Nanobody substitutions against a bacterial MoaD/ThiS family protein

The target is a bacterial MoaD/ThiS family protein.

Target sequence: MESKHMVRLELYGMARHLVGAGDMRVPVAPDATVGALLREAARLAPALVGVVLEADGTPIAPNYVLLDGRGTAALDDPVSDGDRPCLFVLASGG

Starting nanobody, numbered sequentially along the chain: EVQLVESGGGVVQPGGSLRLSCAASGSIDSIDIMAWYRQAPGKQRELVALITRDGGTHSADSVKGRFTISRVNAKDTVYLQMNSLRPEDTALYYCYMFGRGDGPYVEYWGQGTLVTVSS

Here is the predicted structure of the unmutated complex.
């Protein structure tokens, strides 16, 4: 059996409200990217789709993924089970 | 413990300019997002502009081209340059910072500085 890594995706802003929790555990392959993580998150939490993430997991601007206070992450960046990625959602007013 | 202190608000005529400043009262190890929000009477608080640690910015459509957000990397300080002010920009402007030390992320909010645009 292929092993999976459980990545803890922290949720802030609207993402926290839509999911109803401060984080979610997302199973990913050992060599996953941030993009793969977010695609799986979108599948596990459909409430995020159309508001925070595109259906393919791409963040809807200006929403961000942050990696351990190192700034914003690119979708091709690697993510491991030791990372604590954070999906930060800004409410955009009119 | 850490508090955000805004300054620079005031009364200005339409077409005028103001520069808002916000600084943290203590040291925050890591701030990933700095932003300004505003709330006009009878309206919900809305994002005006943000700046990331990397220097990326976003502004609300209503202020794009007129307001510029900036930060000083060596300090926990954020600015909002507001040009071509309009009466609809009248609001209480709040500083916001989103950062992390040893634990989880913390949201920091200022008390607000009033901007009034009237003739």
């Amino acid at each position: 059996m292929e092993s999976k890594h459980m990545v803890r995706l922290e949720l802030y802003g609207m993402a926290r409200h839509l999911v109803g929790a401060g984080d979610m555990r997302v199973p990913v392959a050992p060599d996953a990217t941030v993009g793969a993580l977010l695609r799986e998150a979108a599948r596990l939490a459909p409430a995020l789709v159309g508001v925070v993430l595109e259906a393919d997991g791409t963040p809807i601007a200006p929403n961000y993924v942050l990696l351990d206070g190192r700034g914003t992450a690119a979708l091709d960046d690697p993510v491991s089970d030791g990372d604590r990625p954070c999906l930060f959602v800004l409410a955009s007013g009119g | 413990e850490v508090q955000l202190v805004e300054s620079g608000g005031g009364v200005v005529q339409p077409g005028g300019s103001l520069r808002l400043s916000c600084a943290a009262s203590g040291s925050i190890d890591s701030i990933d997002i700095m932003a300004w929000y505003r709330q006009a009477p009878g309206k919900q608080r809305e994002l005006v502009a943000l700046i990331t640690r990397d220097g990326g910015t976003h502004s609300a459509d209503s202020v794009k081209g007129r307001f510029t957000i900036s930060r000083v990397n060596a300090k926990d300080t954020v600015y909002l340059q507001m040009n071509s002010l309009r009466p609809e920009d009248t609001a209480l402007y709040y500083c916001y910072m989103f950062g992390r030390g040893d634990g989880p992320y913390v949201e920091y909010w200022g008390q607000g500085t009033l901007v009034t645009v009237s003739s």

All structures and changes in binding are computational predictions, not measurements.

1. D54Y, in the binder's CDR2, ranks lower than the starting sequence. D54 only grazes target R70, and the tyrosine variant cannot be placed reliably on the target. Losing a negative charge near an arginine may matter, but so faint a contact explains little.

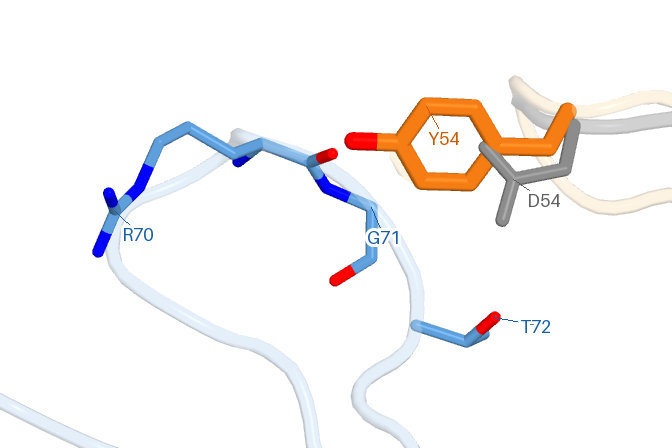
D54Y overlaid on the parent's pose near target R70, G71 and T72, with the old side chain gray, the new one orange and target residues blue. Dashes in these pictures mark polar contacts in a single prediction; some don't hold up in repeat predictions, and the text doesn't count them.

2. The CDR1 substitution D32T gives a poorer predicted binder. D32 rests against target G69, in a loop. Threonine removes the charge and adds a branch near the backbone, but the variant's position is too uncertain to show which difference matters.

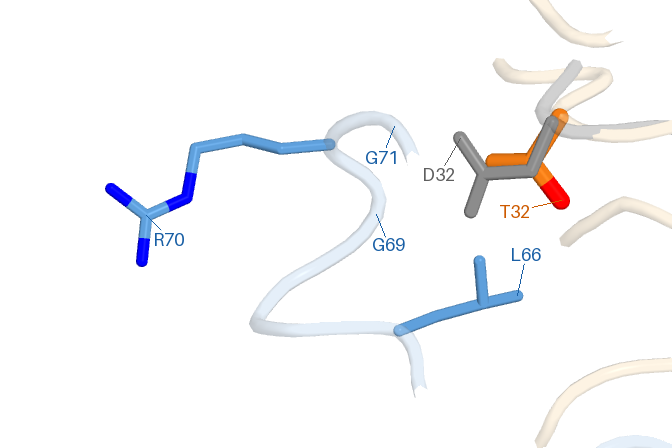
D32T with target L66, G69, R70 and G71.

3. Combining T52S in CDR2 with Y96L in CDR3 is predicted to diminish binding. In the parent sequence, T52 brushes target T72 and Y96 lies against target F88. Both replacements are smaller and could leave gaps, although no dependable complex emerges and their effects cannot be separated.

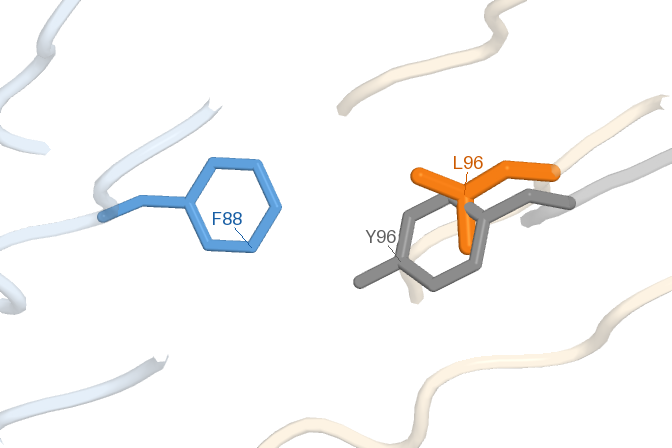
Y96L beside target F88.

4. R53Y, in CDR2, underperforms in silico. R53 contacts target G69 and hydrogen-bonds to its backbone. A rigid tyrosine may be unable to reproduce that bond as the long, flexible arginine makes it, though the variant's binding mode is unresolved.

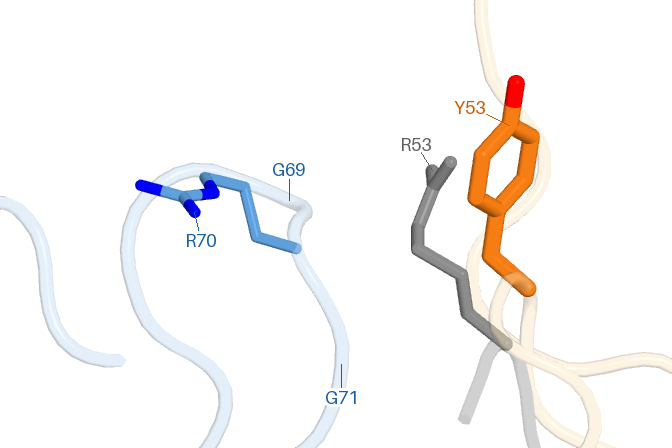
R53Y near target G69, R70 and G71.

5. The CDR3 pair P104T and Y105D ranks lower. P104 lightly touches target Y12, while Y105 lies against target Y12 and C86 and forms hydrogen bonds with Y12 and the G69 backbone. The variant, which finds no settled placement, gives up both the rigidity of proline and a well-connected aromatic ring, and either loss could be responsible. The starting sequence remains the parent.

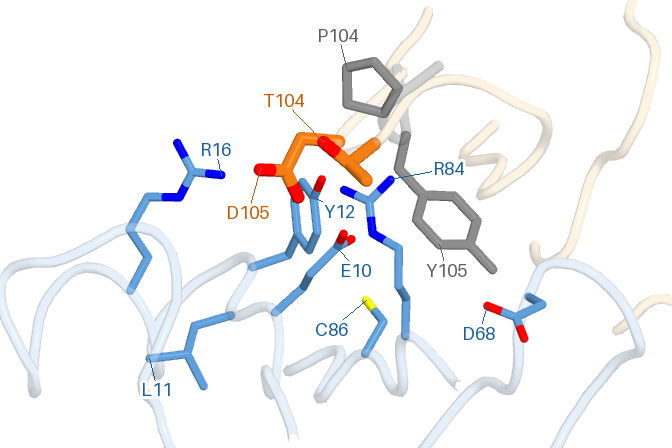
Y105D and P104T overlaid on the parent's pose, with target residues including Y12, D68 and C86.

6. H58N, in CDR2, is a better predicted binder. The smaller asparagine meets target P62 just as histidine does, and elsewhere binder Y105 loses its hydrogen bond to the backbone of target G69. These contacts do not account for the gain. H58N is carried into the parent sequence.

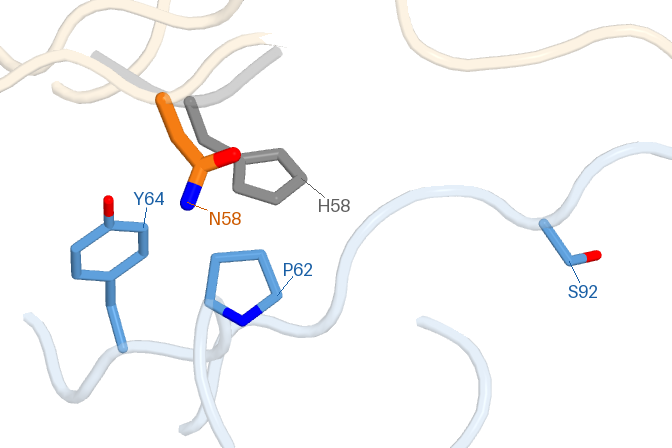
H58N with target P62, Y64 and S92.

7. L50N, also in CDR2, ranks below this new parent. L50 sits against target Y64 and L90, whereas asparagine reaches only L90. A polar amide probably suits this hydrophobic surface less well than leucine, and a new contact between binder R100 and target R84 does not appear to compensate.

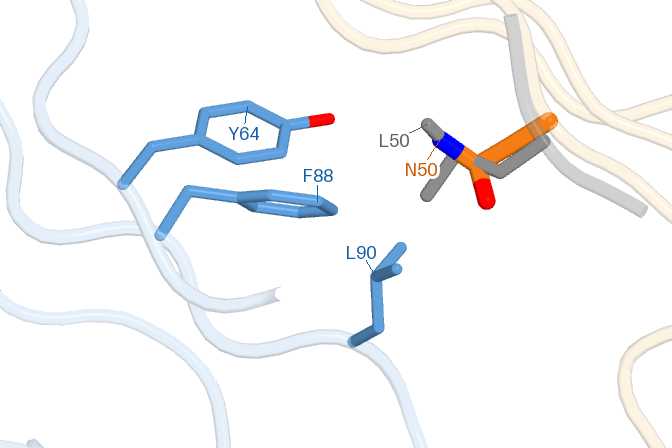
L50N near target Y64, F88 and L90.

8. The CDR3 substitution F98I is predicted to boost binding. F98 spans target Y12, L66, C86 and F88, of which isoleucine keeps L66 and F88. The surrounding interface rearranges: binder I33 moves from target F88 to L90, binder Y96 leaves F88, and binder L47 leaves L90. Binder D32 now meets target G71, and framework Y37 hydrogen-bonds to the backbone of target L90. A compact hydrophobic side chain may let the nanobody seat more favorably, even though it touches less of the target itself. F98I joins H58N in the parent sequence.

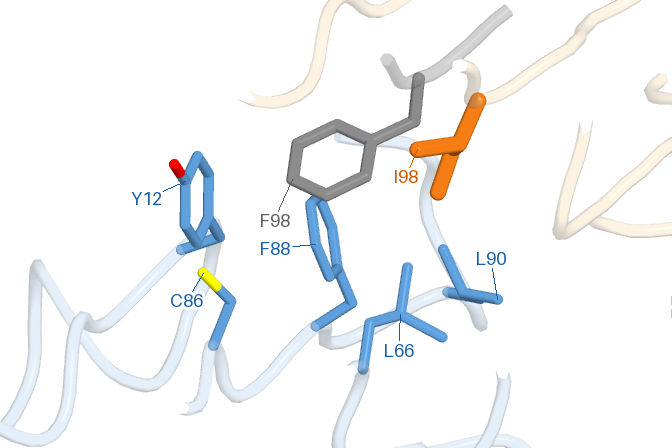
F98I among target Y12, L66, C86, F88 and L90.

9. With I33F in CDR1, the design ranks far lower. I33 now fits against target L66 and L90. Phenylalanine is also hydrophobic, so its larger, flat ring is the likelier problem, but the variant yields no trustworthy arrangement in which to check for crowding.

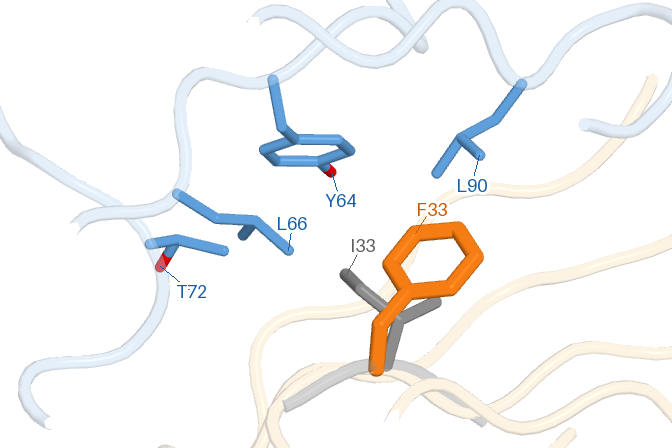
I33F overlaid on the parent's pose near target Y64, L66, T72 and L90.

10. Together, N58M in CDR2 and Y105S in CDR3 give a much poorer predicted binder. N58 contacts target P62. Y105, in the rearranged interface, covers target L66, D68, C86 and F88 and hydrogen-bonds to the L67 backbone. Serine is too small to cover that surface, but the complex is poorly defined and the methionine may also contribute.

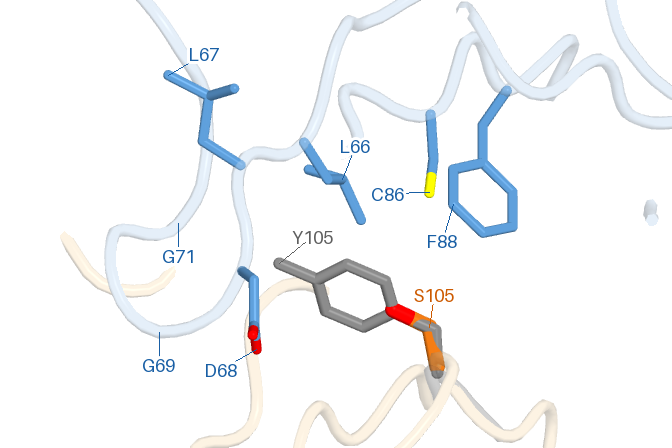
Y105S with target residues including L66, L67, C86 and F88.

11. L50F in CDR2, paired with Y105M in CDR3, strongly underperforms in silico. F50 retains target L90 but loses Y64. M105 keeps target L66, C86 and F88 while giving up D68 and the hydrogen bond to L67. Binder D32, I33 and T52 also lose their contacts with target G71, L90 and T72, respectively. Both replacements are hydrophobic, which suggests that shape matters here too, although neither can be blamed individually.

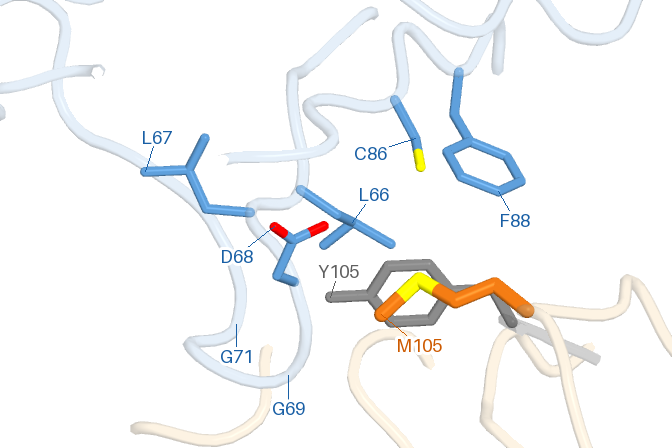
Y105M with target residues including L66, D68, C86 and F88.

12. I98S, in CDR3, is predicted to diminish binding sharply. I98 lies against target L66 and F88, and with serine the nanobody no longer docks convincingly. Taken with F98I, this suggests that the position benefits from a side chain smaller than phenylalanine only if it still supplies hydrophobic bulk.

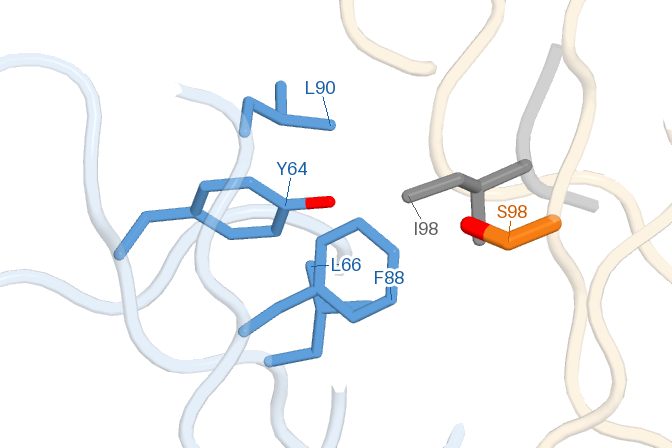
I98S near target Y64, L66, F88 and L90.

13. The CDR3 substitution Y96H ranks far below the parent. Y96 now rests on target L90. Histidine offers a smaller, more polar ring that may cover the leucine poorly, though the variant's own contacts cannot be established.

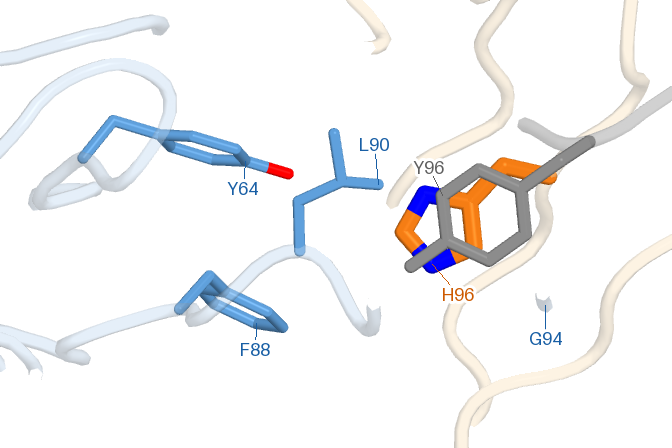
Y96H with target Y64, F88, L90 and G94.

14. Y105F, in CDR3, ranks about level with the parent. Phenylalanine keeps target L66, C86 and F88 and touches L67, but loses the D68 contact and the hydrogen bond to the L67 backbone. Binder D32 also parts from target L66. The ring therefore seems to matter more than its hydroxyl. The parent sequence retains Y105.

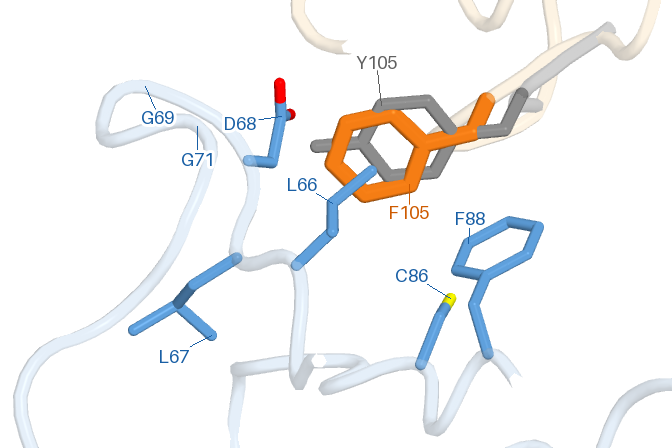
Y105F with target residues including L66, L67, C86 and F88.

15. At the same position, Y105R makes a far poorer predicted binder, and its placement is uncertain. Although target D68 offers a possible charge partner, the tyrosine mainly covers the nonpolar L66, C86 and F88. A flexible, charged side chain probably substitutes badly for a ring on this patch.

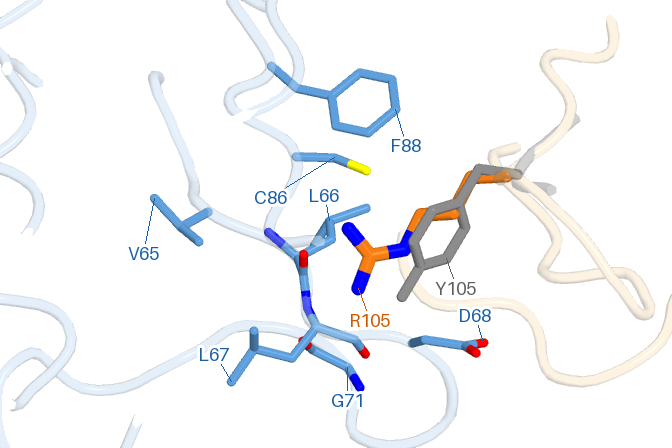
Y105R overlaid on the parent's pose, with target residues including L66, D68, C86 and F88.

16. The CDR3 pair G103N and Y105F outperforms the parent in silico. G103 has no stable target contact, and asparagine only skims target Y12 and R84. F105 makes the same contacts as in variant 14, and binder D32 again leaves target L66. In addition, binder P104 settles against target D68 and C86, and framework R45 hydrogen-bonds to the backbone of target S92. Because Y105F alone is neutral, the gain points to G103N, at least alongside F105. Replacing a flexible glycine may favor a loop shape that presents P104 to the target. Both substitutions enter the parent sequence.

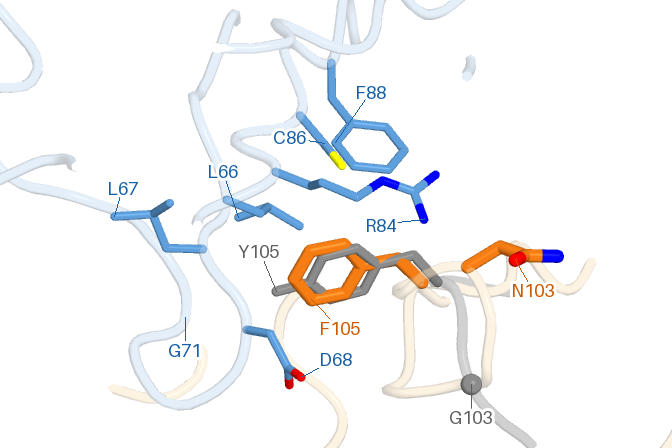
Y105F and G103N with target residues including L66, D68, R84, C86 and F88.

17. I33F, now in the updated parent, again ranks far lower. Here I33 contacts only target L90, yet the phenylalanine variant still lacks a well-defined binding mode. The same result in both backgrounds supports the inference that this CDR1 site has little room for a ring.

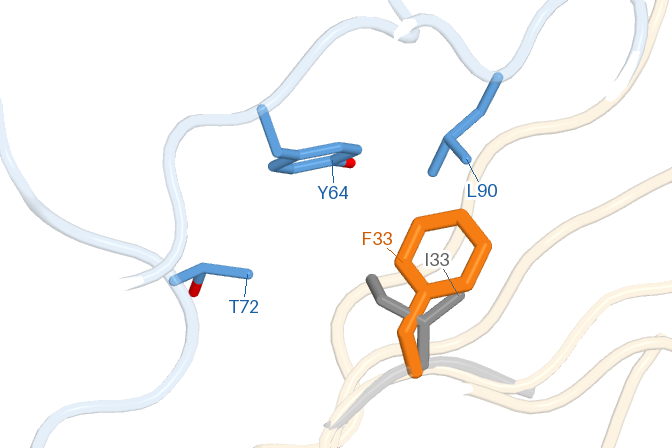
I33F overlaid on the parent's pose near target Y64, T72 and L90.

18. I33D is predicted to diminish binding severely. It puts a carboxylate where isoleucine meets the nonpolar target L90, and no reliable complex results. With both a larger hydrophobe and a small acid faring badly, position 33 appears sensitive to both shape and polarity.

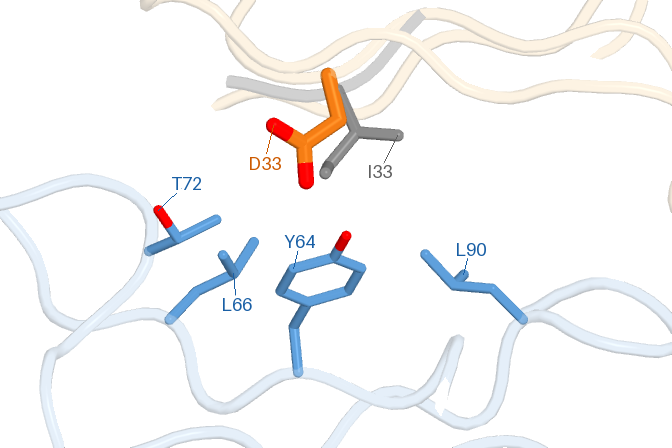
I33D overlaid on the parent's pose near target Y64, L66, T72 and L90.

19. N103D, in CDR3, leaves predicted binding essentially unchanged. Where asparagine only skims target Y12 and R84, aspartate forms a salt bridge with R84 and a backbone hydrogen bond with Y12. Binder R100 and E107 gain contacts with target D68 and Y12, respectively, while binder Y37 loses a hydrogen bond to the backbone of target G93. That loss, or the cost of stripping water from the charged groups, may offset the new interactions. The parent sequence keeps N103.

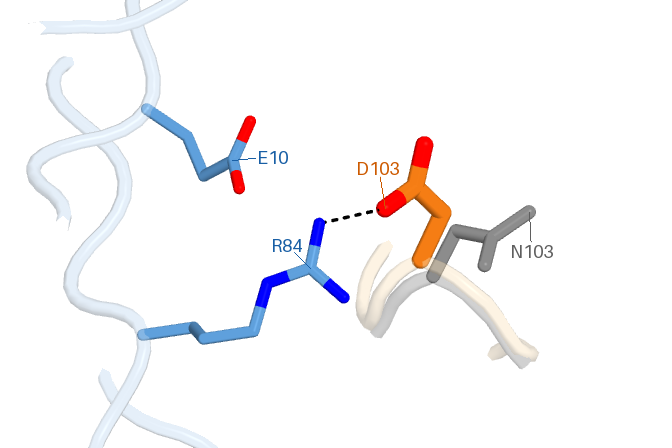
N103D with target E10 and R84.

The best design overall is variant 16, which carries H58N, F98I, G103N and Y105F. It ranks far above the starting nanobody, and its interface is predicted with moderate confidence.

Final sequence: EVQLVESGGGVVQPGGSLRLSCAASGSIDSIDIMAWYRQAPGKQRELVALITRDGGTNSADSVKGRFTISRVNAKDTVYLQMNSLRPEDTALYYCYMIGRGDNPFVEYWGQGTLVTVSS

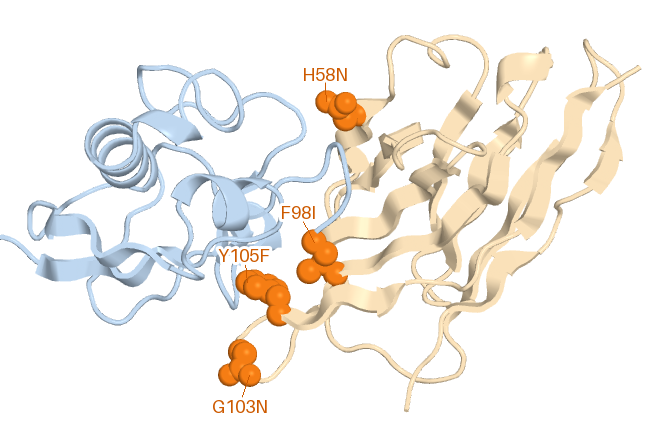
The final complex, with the target pale blue, the binder pale orange and the side chains that differ from the start as orange spheres.

The predictions favor a binder that closely fits the hydrophobic surface formed by target Y64, L66, C86, F88 and L90. Against L66 and F88, binder position 98 does best with isoleucine, ahead of both phenylalanine and serine. Position 105 suits an aromatic ring, tyrosine or phenylalanine, over L66, C86 and F88. Around target L90, the favored binder residues are the aliphatic I33 and L50, the latter also reaching Y64, and the aromatic Y96.

At the margins, the predictions prefer asparagine to histidine at binder position 58, beside target P62, and asparagine or aspartate to glycine at 103 when F105 is present. Binder R100 forms a salt bridge with target D68, and binder Y37, R45, L47 and E107 hydrogen-bond to the backbone of the target's tail, from L90 to G94, although no variant tests these residues directly.

The changes to avoid are polar or charged replacements at binder positions 33, 50, 96, 98 and 105, and a bulky ring at 33. D32T, R53Y and D54Y, near the target's G69 and R70, are also disfavored in the starting background. Additional contacts, even a salt bridge, do not guarantee better predicted binding, and a well-fitted hydrophobic center appears to count for more.